# Antibody substitutions against the ICEBs1 excisionase

The target is the ICEBs1 excisionase from Mitsuokella, possibly a single domain of it: MKQEVNEKIDTETVRFVTTKEAMKIMCCSRPAASRAIHLTNERLKKQGCYVMRGRCNRQAFFETLGYR

The starting binder is an antibody Fv: VH: QVQLVQSGGEVKKPGASVKVSCKASGYTSSDYVYSWVRQAPGQGLEWMGWITEDDGDTNYEQKFQGRVTMTTDTSTGTAYMELRSLTSDDTAVYYCARPSDGDDEPYVDFVFAVWGQGTTVTVSS VL: DIQLTQSPDSLAVSLGERATINCKSSQSLLDTRLNINVLAWYQQKPGQPPKLLIYWASIRLSGVPDRFSGSGSGTDFTLTISSLQAEDVAVYYCQQHLNDDLTFGGGTKVDIK

A model of the two together, with the target as the first chain:
């Protein structure tokens, strides 16, 4: 596994939301944020999109929150 | 498939401390949350707390607050749980647990798809 | 603090018959924002760690036989084994993780009659 991306490259640049960021956006507990990310990634996988564990596409994440 | 391998069983005297290790094989990410769960002989499962691998944030069950310290070593993929001021009530099997890494498996914090084999800690006078 | 009460504490079921295990929560386990009931079921055989069967009340983990199913919502949940097999003799636990305070039910022991 390569080292994590330099801290100067934020999630807005790479368009991902991490679990910690989701907690802030949703004003919620870590378990709740993790569920939202997993649900988002399951939808994206069904659409044939690439997903990363522990984070999800930012736009898709907001769609989960607004369109569910 | 990730596997969790725990350190060997230990026998301790009251008042001592124990530190249990949990090493992940097949490591692919540093975003995992490790939980520690214990089980006294003939009893049910008791959650002790969790630690985030990436930044070491912890959340301890109130019963263990002040007696437990959980840490991680990301360079080796190992999580640790130390329980201090042991009493006979701490005799139990201690498990580490985490979400799965598998493509067809849930990656959701606190859905414990992967468990270590357990570490038996016996506290006797 | 969310308490989980399982019933019965133990049951004996004839081979091939249906086993039904209940889990009742002191508070609703529904995540209303995501519409998910945040309850999992685990199987534990003697000398072994628990094994995840079902998460979010009804989603069966890959590799878990079809005879295991989960149902329920809110405060009342059920694990059903439609046709009990010899290898299903174990203790079964429900677990909730709605927020930061995780809890397990007390367990239900399933035996062959």
């Amino acid at each position: 596994m390569k080292q994590e991306v330099n801290e100067k490259i934020d999630t807005e640049t790479v368009r991902f939301v991490t679990t910690k960021e989701a907690m802030k956006i949703m004003c919620c507990s870590r378990p709740a944020a993790s569920r939202a990310i997993h649900l988002t990634n399951e939808r994206l996988k069904k659409q044939g999109c690439y997903v990363m564990r522990g984070r999800c596409n930012r736009q898709a994440f907001f769609e989960t929150l607004g369109y569910r | 498939q990730v596997q969790l391998v725990q350190s060997g069983g230990e026998v301790k005297k009251p008042g001592a401390s124990v530190k249990v290790s949990c090493k992940a094989s097949g490591y692919t990410s540093s975003d995992y949350v490790y939980s520690w769960v214990r089980q006294a002989p003939g009893q049910g499962l008791e959650w002790m707390g969790w630690i985030t691998e990436d930044d070491g944030d912890t959340n301890y069950e109130q019963k263990f607050q002040g007696r437990v310290t959980m840490t991680t070593d990301t360079s080796t993929g190992t999580a640790y749980m130390e329980l201090r001021s042991l009493t006979s009530d701490d005799t139990a099997v201690y498990y580490c647990a985490r979400p799965s890494d598998g493509d067809d498996e849930p990656y959701v914090d606190f859905v414990f798809a992967v468990w270590g084999q357990g570490t038996t800690v016996t506290v006797s006078s | 603090d969310i308490q989980l009460t399982q019933s019965p504490d133990s049951l004996a079921v004839s081979l091939g018959e249906r086993a039904t295990i209940n889990c009742k929560s002191s508070q609703s386990l529904l995540d209303t924002r995501l519409n998910i009931n945040v309850l999992a079921w685990y199987q534990q055989k003697p000398g072994q760690p628990p094994k995840l069967l079902i998460y979010w009340a009804s989603i069966r983990l890959s590799g878990v036989p079809d005879r295991f199913s989960g149902s329920g919502s809110g405060t009342d949940f059920t694990l059903t084994i439609s046709s009990l097999q010899a290898e299903d003799v174990a203790v079964y636990y429900c677990q909730q993780h709605l927020n930061d305070d995780l809890t397990f039910g007390g367990g239900t022991k399933v035996d062959i009659k």

Binder residues carry H: for the heavy chain or L: for the light chain, and unprefixed residues belong to the target. Numbering runs sequentially along each chain, without an antibody numbering scheme.

The site is largely helical and positively charged. The heavy chain meets Lys20, Arg30 and the loop residue Arg53, while the light chain surrounds Arg35 and covers hydrophobic Ala36 and Leu39. However plausible they look, all structures and binding effects here are computed, not measured.

Each candidate is built on the baseline, the best design so far, and compared with it. Substitutions arrive together, so their individual effects remain inferences.

## H:valine 33 to tryptophan, H:phenylalanine 110 to leucine, L:arginine 33 to phenylalanine

Predicted affinity decreases. In CDR-H1, H:Trp33 adds Pro31 to valine's contact with Arg30, and H:Leu110 in CDR-H3 still touches Pro31. However, L:Phe33 in CDR-L1 leaves Leu65, and H:Asp109 loses its bonds to Arg30 and Ser34. New salt bridges from CDR-H2 to Arg30 apparently cannot compensate.

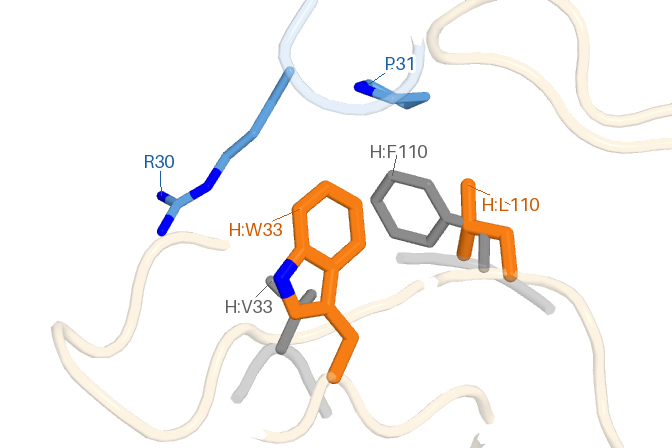
H:Val33 to tryptophan and H:Phe110 to leucine beside Arg30 and Pro31, with old side chains gray, new ones orange and target residues blue. Throughout, dashed lines are the polar contacts of just the one model drawn; the description keeps to bonds found in a majority of the models.

## L:aspartate 31 to glutamate, L:tyrosine 55 to histidine, L:asparagine 99 to tyrosine

This candidate lowers predicted affinity. The longer L:Glu31 in CDR-L1 keeps the Arg35 salt bridge but loses the packing, suggesting that reach matters alongside charge. L:Tyr99 in CDR-L3 gives up the Ser29 hydrogen bond, and framework position L:55 loses its faint contact with His38.

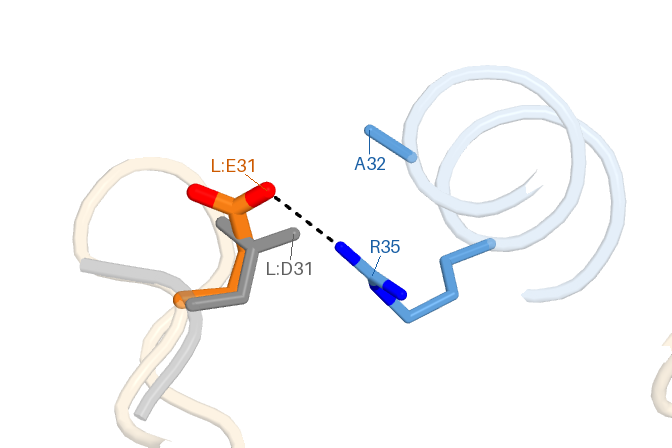
L:Asp31 to glutamate, with Ala32 and Arg35.

## H:tyrosine 107 to arginine, L:aspartate 31 to arginine, L:arginine 33 to tyrosine

Predicted affinity decreases sharply, and no reliable binding orientation emerges. Previously, H:Tyr107 in CDR-H3 lay against Arg53, L:Asp31 paired with Arg35, and L:Arg33 touched Leu65. Placing arginines opposite arginines plausibly causes repulsion.

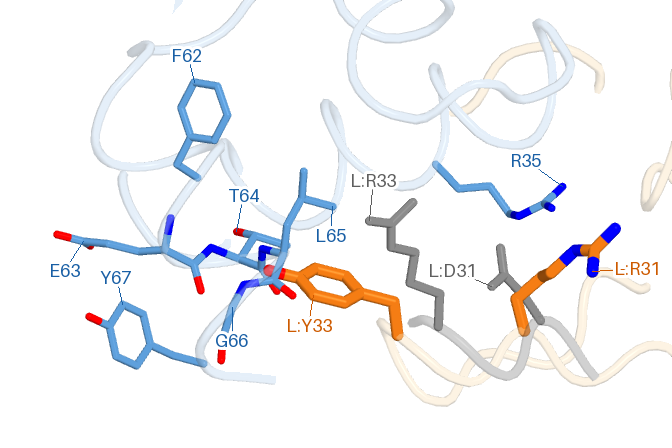
L:Arg33 to tyrosine and L:Asp31 to arginine, overlaid on the baseline pose near Arg35 and Leu65.

## H:aspartate 57 to tyrosine, H:tyrosine 107 to histidine, L:isoleucine 36 to glutamine

Predicted affinity holds roughly steady, and the baseline stays. H:Tyr57 in CDR-H2 drops the Lys20 salt bridge, H:His107 keeps Arg53 but releases Gly54, and L:Gln36 in CDR-L1 only grazes Leu39, where isoleucine packed. The contacts do not explain why these losses are tolerated.

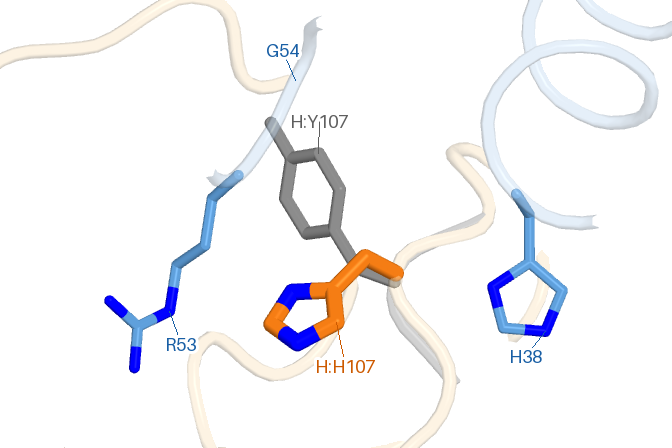
H:Tyr107 to histidine, with His38, Arg53 and Gly54.

## H:aspartate 103 to tyrosine, L:leucine 34 to tyrosine, L:isoleucine 36 to valine

A large decrease in predicted affinity follows, with the complex too uncertain to read. In the baseline, H:Asp103 in CDR-H3 makes a backbone hydrogen bond with Lys45, while L:Leu34 and L:Ile36 in CDR-L1 share Leu39. Enlarging one of that pair and shrinking the other may spoil their fit.

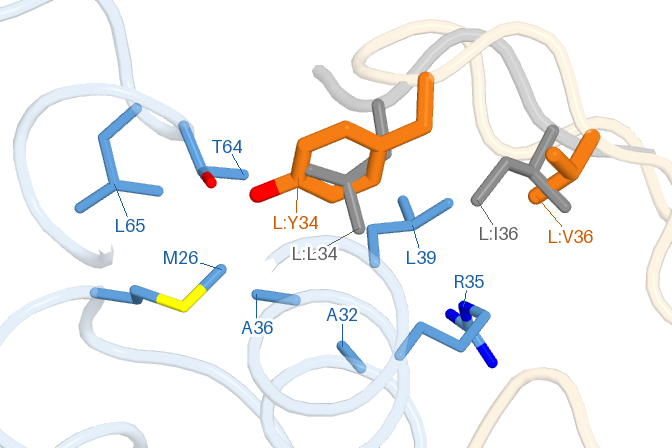
L:Leu34 to tyrosine and L:Ile36 to valine, near Arg35, Ala36 and Leu39.

## L:arginine 33 to serine, L:isoleucine 36 to aspartate, L:tyrosine 55 to glutamine

Here predicted affinity decreases. The old side chains touched Leu65, Leu39 and, faintly, His38, respectively, whereas none of the replacements holds a steady contact. Short polar groups probably cover leucines poorly, even on a basic target.

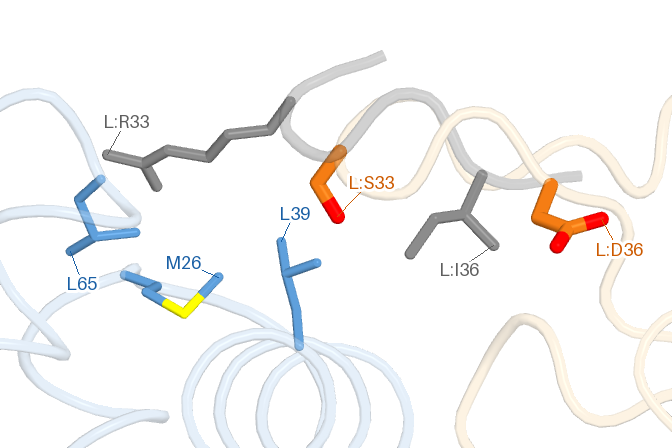
L:Arg33 to serine and L:Ile36 to aspartate, with Met26, Leu39 and Leu65.

## H:serine 30 to glycine, H:aspartate 57 to glutamate, H:tyrosine 107 to aspartate

Predicted affinity increases, and all three substitutions enter the baseline. H:Asp107 still lies against Arg53 and now forms a salt bridge with it, which H:Asp109 joins after leaving Arg30. H:Glu57 switches from Lys20 to Arg30, and L:Arg33 gains Met26. Position H:30 in CDR-H1 has no steady contact before or after.

Charge matching is a likely contributor: candidates with arginine, histidine and aspartate at H:107 fare progressively better.

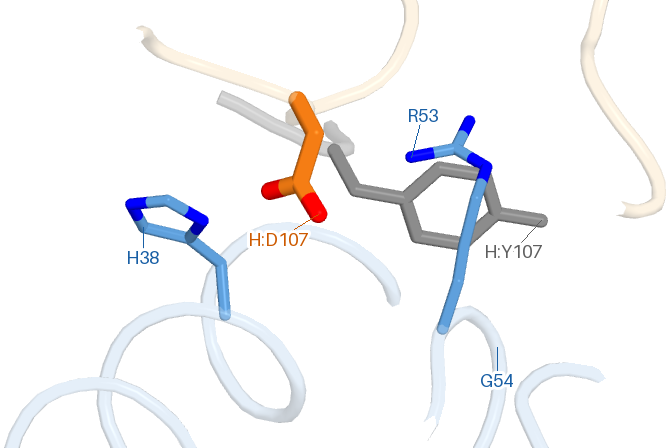
H:Tyr107 to aspartate, with His38, Arg53 and Gly54.

## H:tyrosine 32 to threonine, L:aspartate 31 to threonine, L:valine 38 to phenylalanine

Predicted affinity decreases steeply, leaving no dependable model of the complex. H:Tyr32 in CDR-H1 had rested on Arg53, and both CDR-L1 residues on Arg35. Threonine cannot reproduce aspartate's salt bridge, and phenylalanine may crowd a space that valine fits.

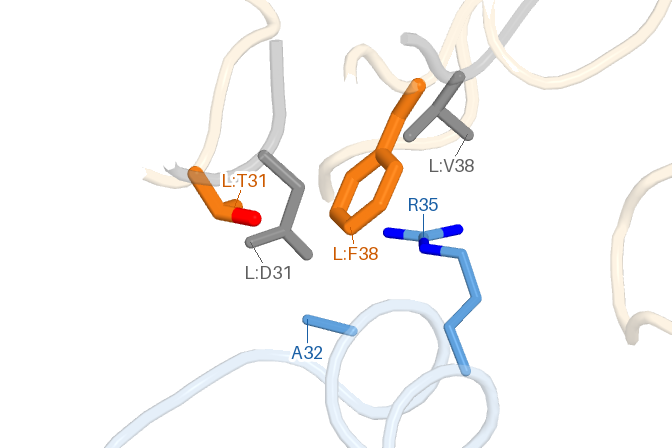
L:Val38 to phenylalanine and L:Asp31 to threonine, beside Ala32 and Arg35.

## H:aspartate 103 to arginine, H:aspartate 109 to glutamate, L:leucine 34 to arginine

The result is a large decrease in predicted affinity. L:Arg34 keeps Leu39 but loses Arg35 and Ala36. H:Glu109 holds Ser34 while trading Arg53 for Arg30, and H:Arg103 loses a marginal contact with Lys45. Added positive charge probably suits this surface poorly.

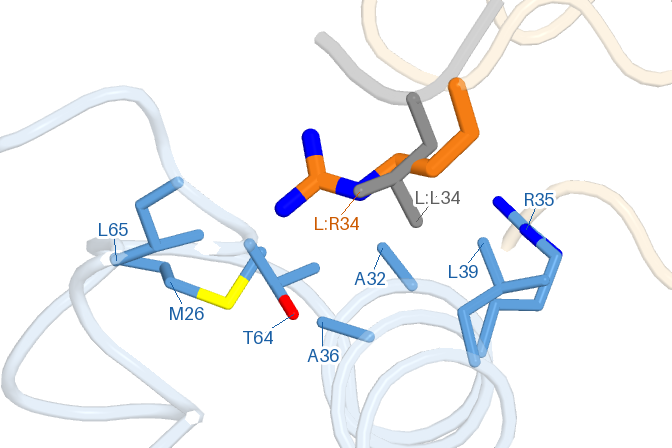
L:Leu34 to arginine, near Arg35, Ala36 and Leu39.

## L:leucine 34 to phenylalanine, L:tryptophan 56 to glycine, L:aspartate 100 to serine

Together these decrease predicted affinity. L:Phe34 keeps leucine's partners and also reaches Met26, Thr64 and Leu65, while L:Ser100 in CDR-L3 stays peripheral. Glycine, though, erases the packing of L:Trp56 in CDR-L2 against Arg35, His38 and Leu39. Losing that broad ring could mask any benefit from phenylalanine.

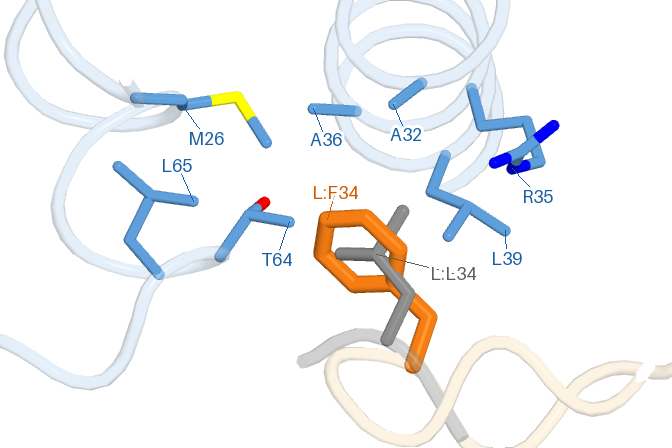
L:Leu34 to phenylalanine, with Met26, Arg35, Ala36, Leu39, Thr64 and Leu65.

## H:tyrosine 32 to glutamate, L:leucine 34 to valine, L:leucine 98 to serine

Predicted affinity decreases greatly. H:Glu32 replaces packing on Arg53 with a salt bridge, but H:Arg98 now sits near Arg53, a potentially repulsive pairing. The shorter L:Val34 no longer reaches Arg35. L:Ser98 in CDR-L3 preserves the backbone hydrogen bond with Arg35, which needs no particular side chain.

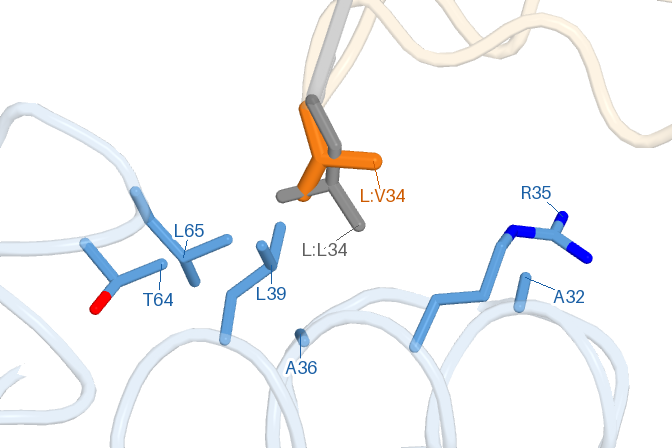
L:Leu34 to valine, near Arg35, Ala36 and Leu39.

## H:threonine 52 to alanine, L:leucine 61 to alanine, L:asparagine 99 to aspartate

This combination increases predicted affinity and becomes the baseline. H:Ala52 in CDR-H2 still touches Arg30, and neighboring H:Asp54 and H:Asp55 gain salt bridges to it, perhaps given room by the smaller side chain. L:Asp99 preserves the Ser29 hydrogen bond while adding negative charge near a basic surface. Position L:61 in CDR-L2 stays out of contact.

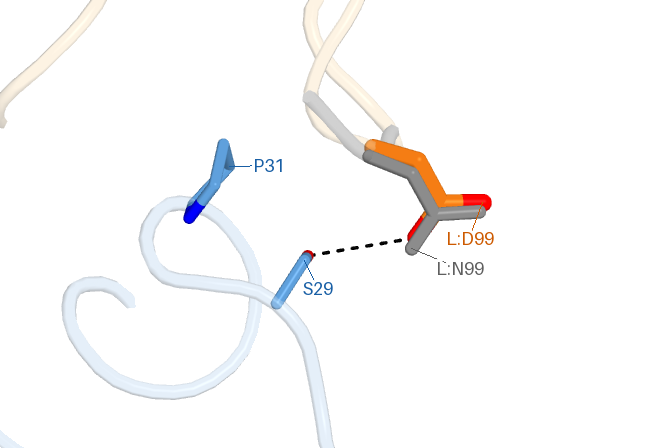
L:Asn99 to aspartate, beside Ser29 and Pro31.

## H:aspartate 31 to glycine, H:phenylalanine 112 to methionine, L:histidine 97 to glutamine

Predicted affinity is essentially unchanged, so the baseline stands. H:Gly31 in CDR-H1 loses a salt bridge to Arg55 but retains the backbone hydrogen bond with Arg53, as L:Gln97 in CDR-L3 does with Arg35. Neither residue at H:112 in CDR-H3 engages the target. The surviving backbone bonds may explain this tolerance.

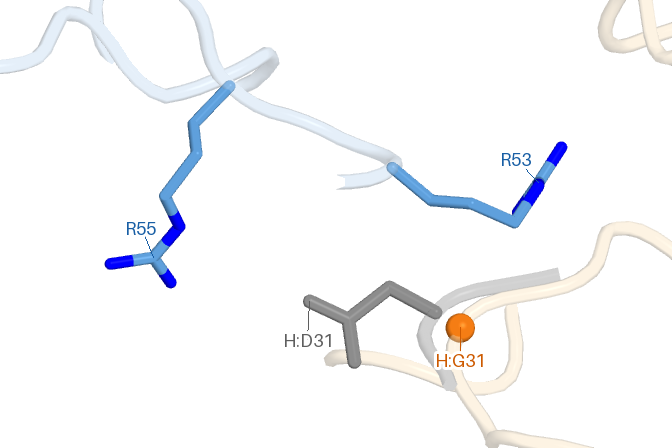
H:Asp31 to glycine, with Arg53 and Arg55.

## H:alanine 52 to leucine, L:aspartate 99 to tyrosine, L:aspartate 100 to proline

Predicted affinity decreases by a wide margin. H:Leu52 still touches Arg30, but H:Trp50, H:Asp54 and H:Asp55 all lose it, consistent with crowding. Tyrosine at L:99 again forfeits the Ser29 hydrogen bond. L:Pro100 packs more closely on Ser29 and Pro31, though CDR-L3 has shed its acidic pair.

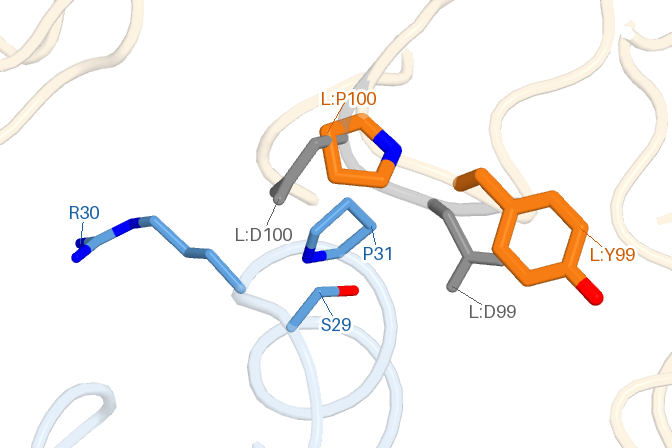
L:Asp100 to proline and L:Asp99 to tyrosine, with Ser29, Arg30 and Pro31.

## H:aspartate 55 to leucine, H:phenylalanine 110 to alanine, L:arginine 33 to isoleucine

The candidate shows decreased predicted affinity. H:Leu55 merely packs on Lys20, where aspartate bridged both Lys20 and Arg30. H:Ala110 keeps Pro31 but loses Arg30, and L:Ile33 gives up both packing on Met26 and a hydrogen bond to its backbone. Any of these losses could contribute.

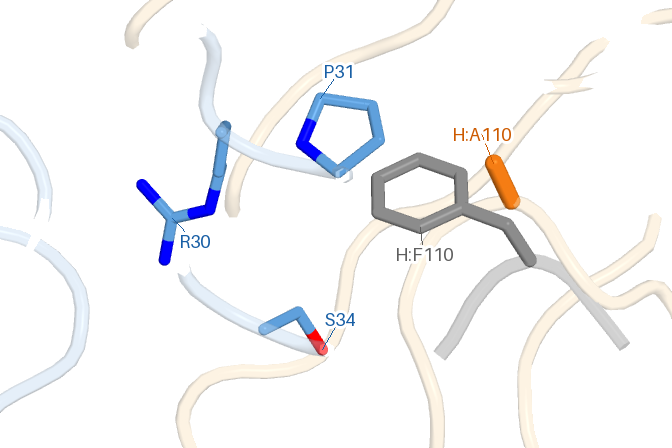
H:Phe110 to alanine, near Arg30, Pro31 and Ser34.

## H:aspartate 31 to glutamate, H:tyrosine 32 to isoleucine, H:aspartate 109 to valine

With these substitutions, predicted affinity decreases. H:Glu31 leaves Arg53 and Arg55 for Thr19 and Arg30, and H:Ile32 loses Arg53. H:Val109 still packs on Ser34 but cannot supply aspartate's hydrogen bond or its Arg53 salt bridge. The shared retreat from Arg53 is the likeliest cause.

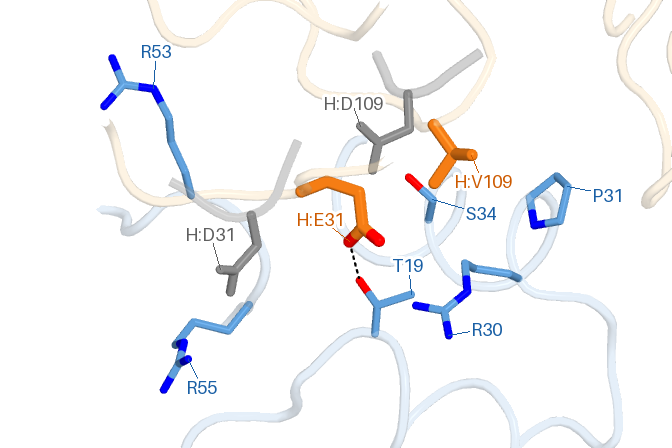
H:Asp31 to glutamate and H:Asp109 to valine, with Thr19, Arg30, Ser34, Arg53 and Arg55.

## The final design and what the target asks of a binder

The best design carries H:Gly30, H:Ala52, H:Glu57, H:Asp107, L:Ala61 and L:Asp99. Its predicted affinity is far above the starting design's, and the modelled interface is moderately confident.

Its sequence is: VH: QVQLVQSGGEVKKPGASVKVSCKASGYTSGDYVYSWVRQAPGQGLEWMGWIAEDDGETNYEQKFQGRVTMTTDTSTGTAYMELRSLTSDDTAVYYCARPSDGDDEPDVDFVFAVWGQGTTVTVSS VL: DIQLTQSPDSLAVSLGERATINCKSSQSLLDTRLNINVLAWYQQKPGQPPKLLIYWASIRASGVPDRFSGSGSGTDFTLTISSLQAEDVAVYYCQQHLDDDLTFGGGTKVDIK

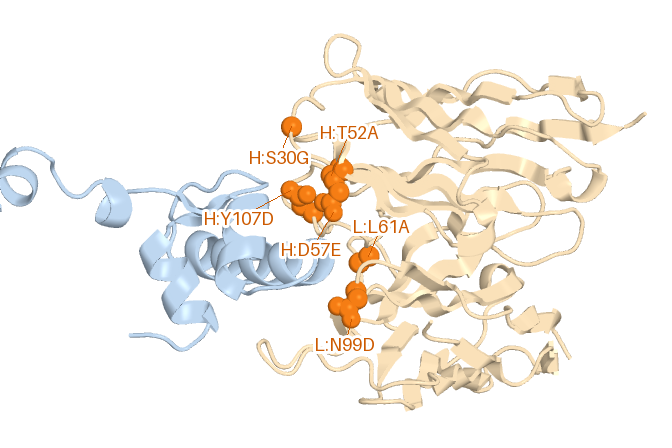
The whole final complex, with the target pale blue, the binder pale orange and side chains that differ from the start as orange spheres.

The predictions favor acidic side chains, supported by packing, around three target arginines. Arg53 takes H:Asp107 and H:Asp109 alongside the ring of H:Tyr32. Arg30 takes H:Asp54, H:Asp55 and H:Glu57, with a small residue at H:52 and aromatic H:Trp50 and H:Phe110 nearby. Arg35 takes the short L:Asp31, flanked by L:Val38 and L:Trp56.

Around Ala36 and Leu39, they favor hydrophobic cover from L:Leu34 and L:Trp56. They also favor a compact hydrogen-bonding residue at L:99 for Ser29, and L:Arg33 reaching Met26.

The predictions argue against new positive charges facing the basic residues, bulk at H:52 or L:99, and removing the interface's aromatic rings without a compensating contact. Extra salt bridges also appear in candidates with lower predicted affinity, so they seem most useful when the surrounding packing survives.